Target, large ribosomal subunit protein uL16c from Barbarea verna: MLSPKRTRFRKQHRGRLKGISSRGNRICFGRYALQTLEPAWITSRQIEAGRRAMTRNVRRGGKIWVRIFPDKPVTVRPAETRMGSGKGSPEYWVAVVKPGKILYEMGGVPENIARKAISIAASKMPIKTQFIISE

Starting nanobody (VHH), numbered sequentially along the chain: QVQLVESGGGLVQAEGSLRLSCLVSGDYFDNAAMGWYRQAPGKQREFVARIYAKGSTDYADSVRGRFTISKDNSKKTLYLQMGSLQPEDTAVYYCRLNFDSDYWGQGTQVTVSS

All structures and effects on binding reported here were computed, and none was measured in an experiment.

## Mutant T57→A

T57, in CDR2 of the nanobody, only grazed target K128. Predicted affinity rose with the substitution T57→A, and this mutant became the current lead. Alanine made the same marginal contact with K128, so the contacts did not explain the gain.

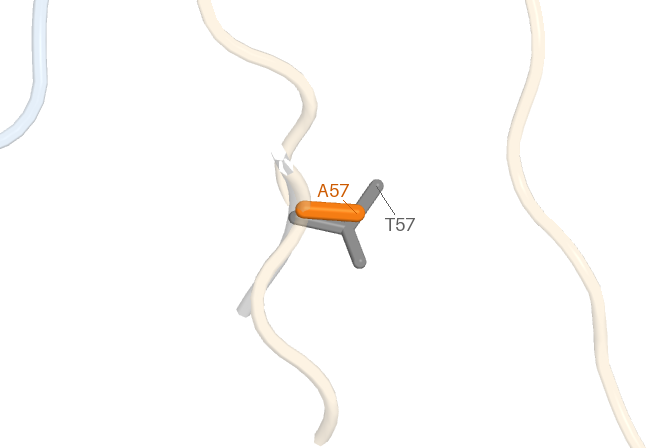
T57→A, with the old side chain in gray and the new one in orange; target residues, blue in close-ups, are too distant to appear here. Each close-up shows one of several predicted models, with close polar atoms joined by dashes; only those that persist from model to model count as bonds in the text.

## Mutant Y52→V

The substitution Y52→V removed a CDR2 aromatic ring that lay against P126, I127 and K128 in a target loop. Computed binding went down sharply relative to the current lead. The mutant could not be placed reliably on the target, probably because a short, branched valine could not cover the surface that tyrosine had spanned.

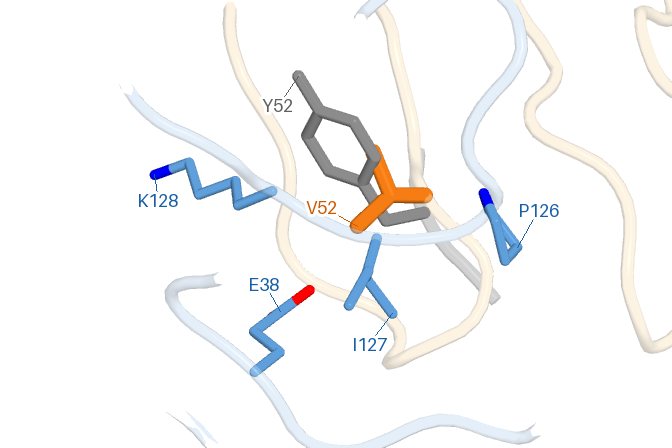
Y52→V laid onto the earlier design's pose, with target E38, P126, I127 and K128.

## Mutant N98→D

In CDR3, N98 hydrogen-bonded to both the backbone and the side chain of target S123. With N98→D, the modelled interaction became much weaker. Aspartate lost the backbone bond but kept the side-chain bond, and it rested against target K124 and formed a salt bridge with it. The cost of stripping water from a carboxylate at this site may have outweighed the benefit of the new ion pair.

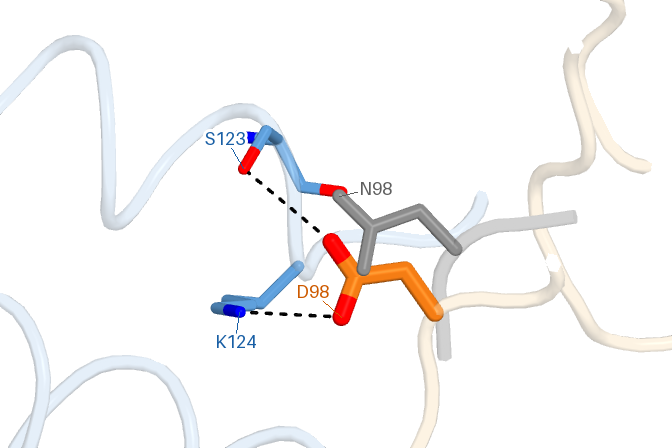
N98→D beside target S123 and K124.

## Mutant D100→T

D100 of CDR3 lay against R45, on a target helix, and formed a salt bridge with it. The substitution D100→T was expected to reduce affinity greatly. Threonine still touched R45 but offered no negative charge, which suggested that contact alone could not replace the ion pair.

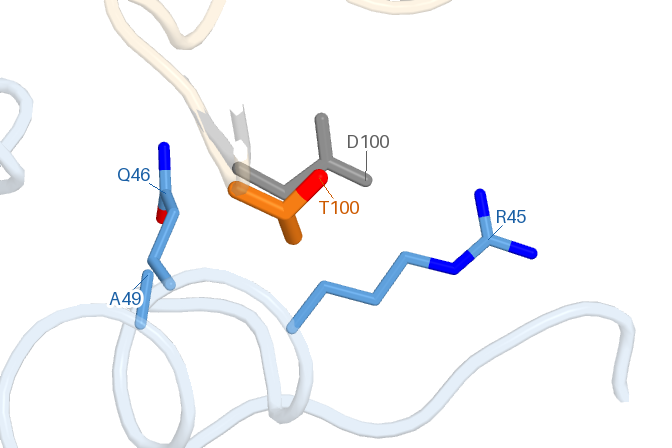
D100→T with target R45, Q46 and A49.

## Mutant Y28→R

Target R45 also formed a hydrogen bond with Y28 in CDR1 of the nanobody. Predicted affinity fell with Y28→R. The hydrogen bond disappeared, and the new arginine brought its positive charge close to that of R45. Repulsion between the two probably added to the cost of the lost bond.

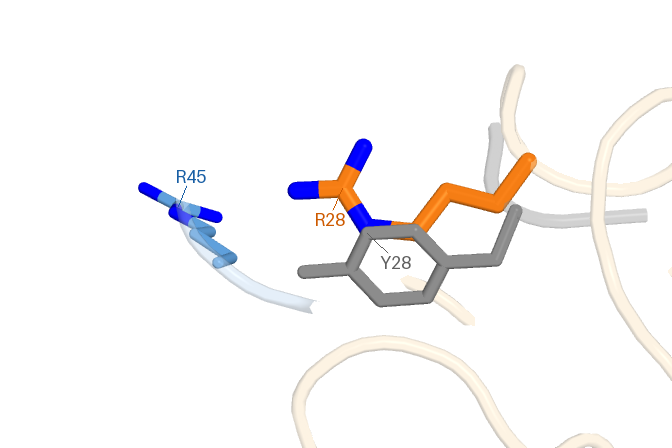
Y28→R next to target R45.

## Mutant A32→E

The small CDR1 residue A32 made only glancing contact with target Q46 and P126. After the substitution A32→E, computed binding went down. Glutamate formed a hydrogen bond with Q46, but contacts in CDR3 changed as well: N98 lost its bond to the backbone of target S123, and F99 exchanged its packing on target T43 for packing on R45. The larger side chain appeared to gain its contact by disturbing those of its neighbours.

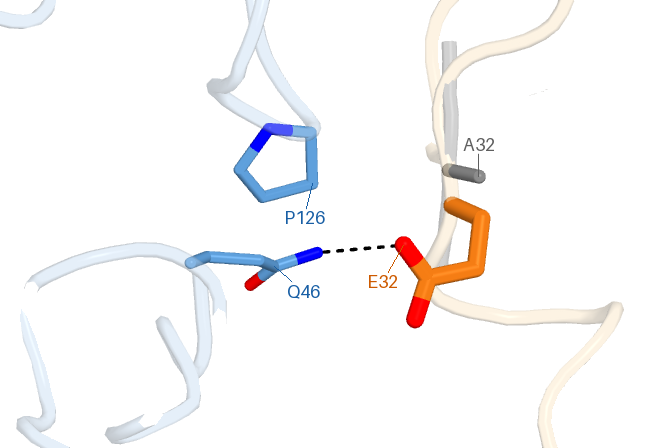
A32→E with target Q46 and P126.

## Mutant D58→Q

D58→Q replaced a CDR2 carboxylate, which formed a salt bridge with target K128, with a longer, neutral amide. The modelled interaction weakened markedly. Glutamine found no lasting partner on the target, suggesting that this position contributed mainly by pairing its charge with the lysine.

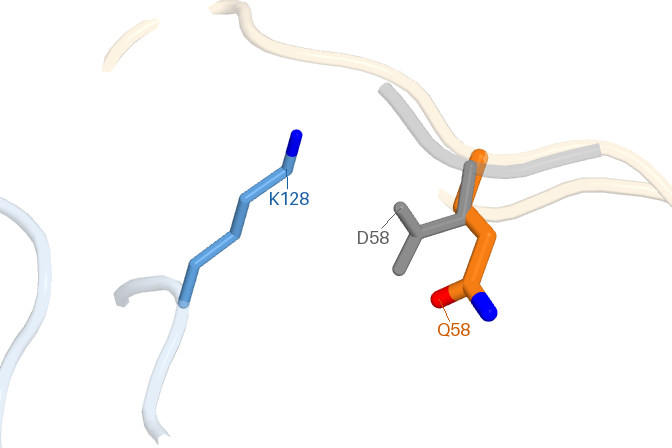
D58→Q and target K128.

## Mutant K54→W

K54, in CDR2, rested against P39 in a target loop. Predicted affinity fell steeply with K54→W, and no dependable binding arrangement emerged. Although aromatic rings often stack well on proline, the rigid indole may have been too bulky for a space that suited the slender, flexible lysine.

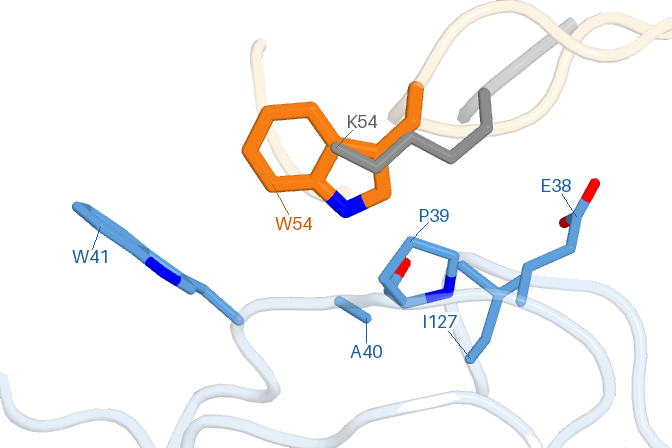
K54→W with target E38, P39, A40, W41 and I127.

## Mutant S56→N

S56 of CDR2 formed a hydrogen bond with target E38. The substitution S56→N was expected to reduce affinity substantially. Asparagine still bonded to E38, but nanobody N31 lost its hydrogen bond to the backbone of target W41. Making room for the larger side chain may have shifted the nanobody enough to spoil a contact in another loop.

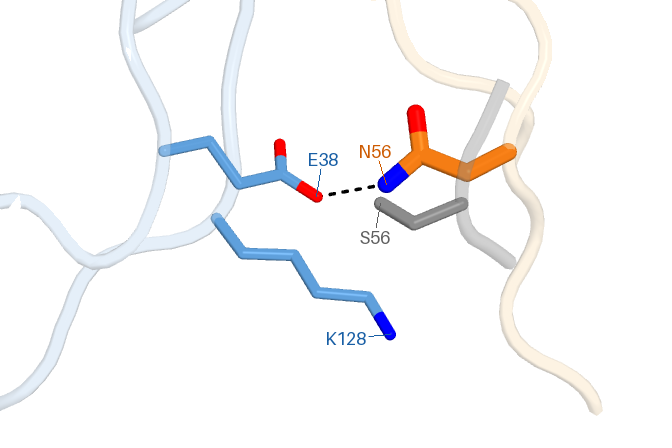
S56→N near target E38 and K128.

## Mutant S56→Q

S56→Q put a longer amide in place of the same serine, the partner of target E38. Computed binding dropped far below that of the current lead. Glutamine leaned on target K128 instead of bonding to E38, and nanobody Y28 lost its hydrogen bond to target R45. Both amides thus disturbed contacts elsewhere, which pointed to a size limit at position 56.

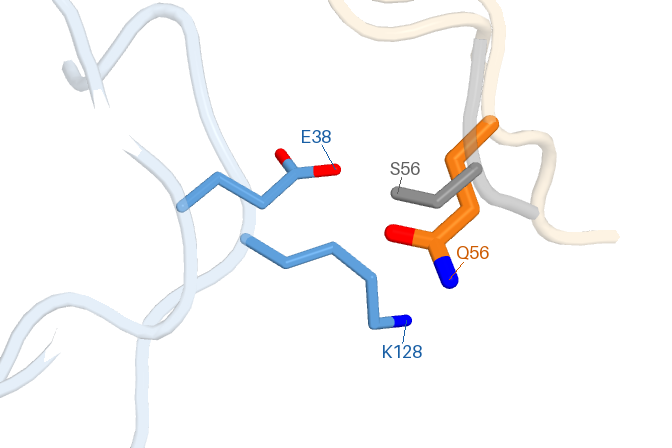
S56→Q near target E38 and K128.

## Mutant Y52→N

Y52→N exchanged the CDR2 tyrosine that covered target P126, I127 and K128 for a small polar residue. The modelled interaction became far weaker, and the position of the nanobody on the target was uncertain. Since neither hydrophobic valine nor polar asparagine could stand in for tyrosine, the breadth of the ring was probably what mattered.

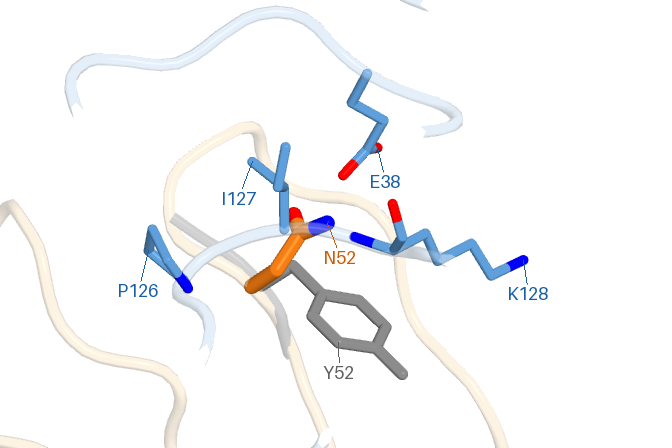
Y52→N superimposed on the earlier design's pose, with target E38, P126, I127 and K128.

## Mutant F99→L

The ring of F99 in CDR3 sat against T43, on a target strand, and Q46, on the adjoining helix. With F99→L, predicted affinity fell by a wide margin. Leucine merely brushed target Q46 and K124, and the hydrogen bond between nanobody Y28 and target R45 was lost. Hydrophobicity alone seemed insufficient where a large, flat ring had filled the site.

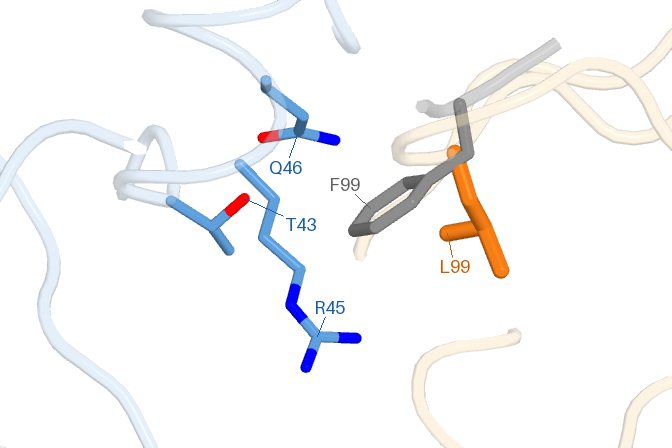
F99→L with target T43, R45 and Q46.

## Mutant N31→D

N31 in CDR1 hydrogen-bonded to the backbone of target W41, while its own backbone bonded to target Q46. Computed binding went down sharply with N31→D, and the mutant had no well-defined placement. Aspartate resembles asparagine in shape but is charged and lacks its side-chain hydrogen-bond donor. It probably could not satisfy the W41 backbone, although the uncertain structure left this unconfirmed.

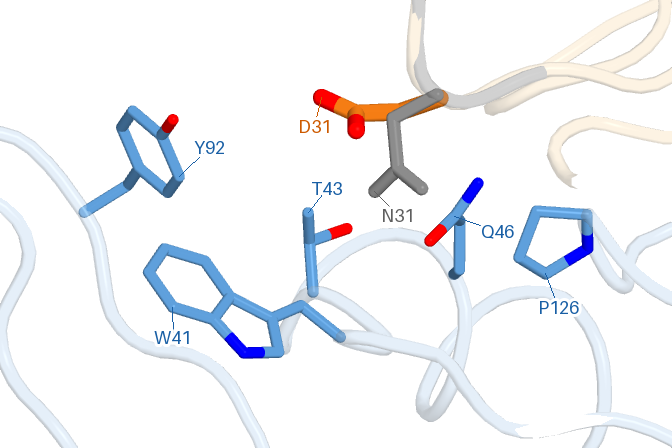
N31→D laid onto the earlier design's pose, with target W41, T43, Q46, Y92 and P126.

## Mutant A32→Y

A32→Y introduced an aromatic ring at the CDR1 position where alanine had lightly touched target Q46 and P126. The substitution was expected to reduce affinity. Tyrosine packed against Q46, but nanobody Y28 lost its hydrogen bond to target R45, and nanobody F99 lost contact with target T43. Glutamate had also broken the T43 contact, so crowding was a plausible cause in both mutants.

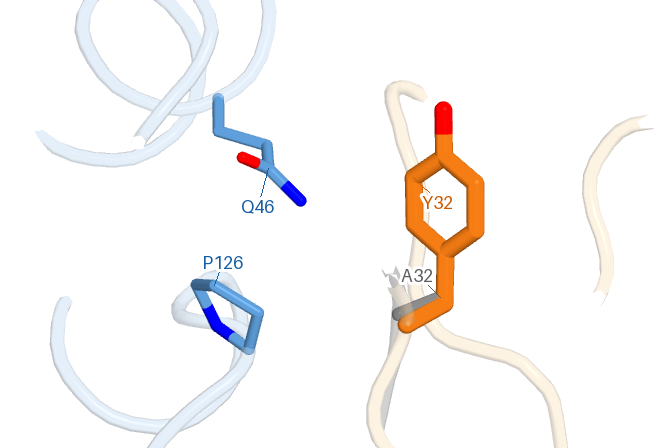
A32→Y with target Q46 and P126.

## Mutant D100→A

The substitution D100→A trimmed the CDR3 aspartate that touched target R45 and paired with its charge. The modelled interaction got weaker, though less so than with threonine. Alanine likewise kept the contact with R45 and gave up the salt bridge, the likely source of both losses. The contacts did not show why alanine was the better tolerated.

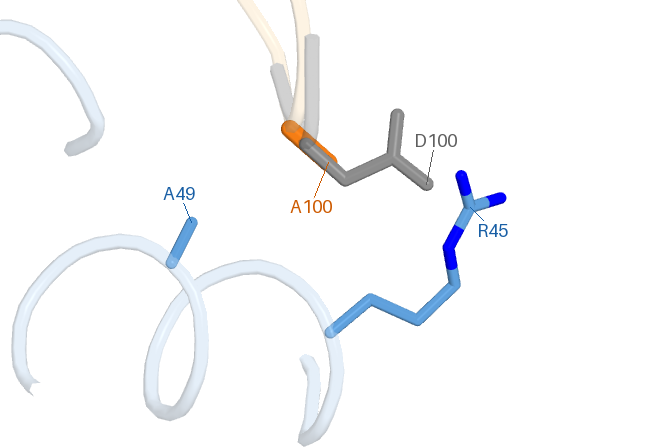
D100→A with target R45 and A49.

## Mutant N98→Q

N98→Q lengthened by one methylene the CDR3 amide that hydrogen-bonded to the backbone and side chain of target S123. Predicted affinity rose, and the substitution joined T57→A in the current lead. Glutamine lay against S123 without those hydrogen bonds, while nanobody Y28 and F99 both gained packing against target R45. The closer fit around R45 probably accounted for the gain. The bonds to S123 therefore appeared dispensable, consistent with charge having been the problem in N98→D.

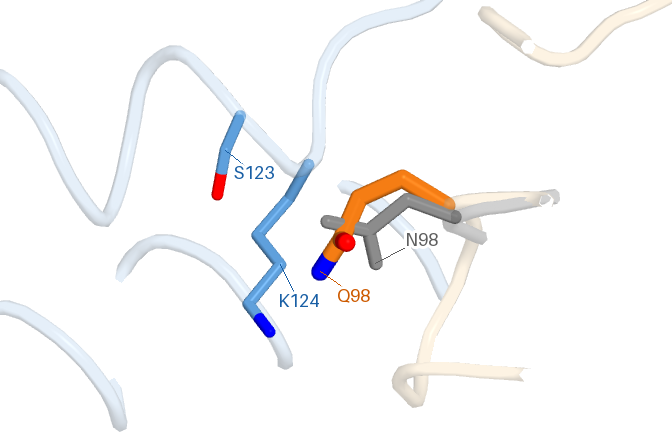
N98→Q beside target S123 and K124.

## Mutant R96→I

R96 of CDR3 had been near the like-charged target K124 in the starting design, but had no persistent target contact in the current lead. Computed binding went up with R96→I, and the substitution was retained. Isoleucine made no persistent contact either, so the contacts gave no direct explanation. Removing a positive charge near a basic patch of the target may have helped.

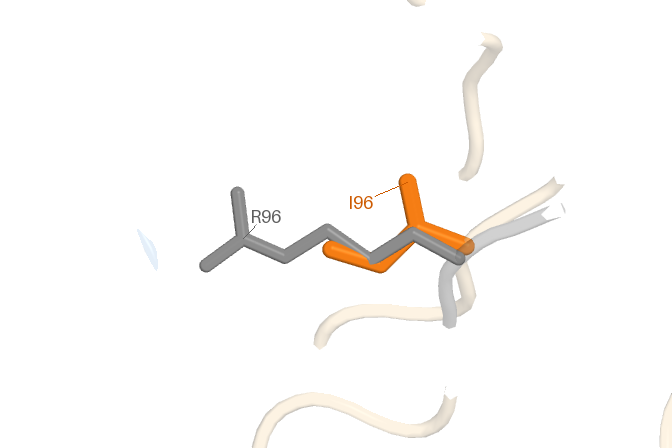
R96→I, with no target residue near enough to be drawn.

## Final design and predicted requirements

The best design combined T57→A, R96→I and N98→Q. Its interface was modelled with confidence, and its predicted affinity was far higher than that of the starting nanobody.

Final sequence: QVQLVESGGGLVQAEGSLRLSCLVSGDYFDNAAMGWYRQAPGKQREFVARIYAKGSADYADSVRGRFTISKDNSKKTLYLQMGSLQPEDTAVYYCILQFDSDYWGQGTQVTVSS

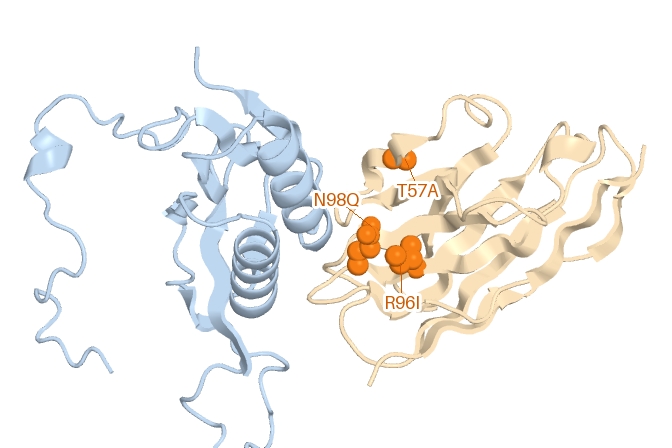
The whole final complex, with the target in pale blue, the nanobody in pale orange and the side chains that differ from the start as orange spheres.

The predictions favored a binder that met the target's basic residues with both aromatic packing and complementary charge. Around target R45, the nanobody supplied the rings of Y28 and F99 and the carboxylate of D100, with F99 also covering target T43 and Q46. Along the target loop from P126 to K128, it supplied the ring of Y52, a salt bridge from D58 and a backbone hydrogen bond from A53, which was never varied. The rest of the interface favored a neutral amide at N31 for the backbone of target W41, a small hydroxyl side chain at S56 for target E38, and the flexible K54 against target P39.

The gains came from nanobody positions outside this core, where the predictions preferred alanine at 57, uncharged isoleucine at 96 and neutral glutamine at 98. They disfavored smaller, nonaromatic residues at 52 and 99, loss of the negative charge at 58 or 100, arginine at 28, aspartate at 31 or 98, and added bulk at 32, 54 or 56, even when the new side chain made a contact of its own.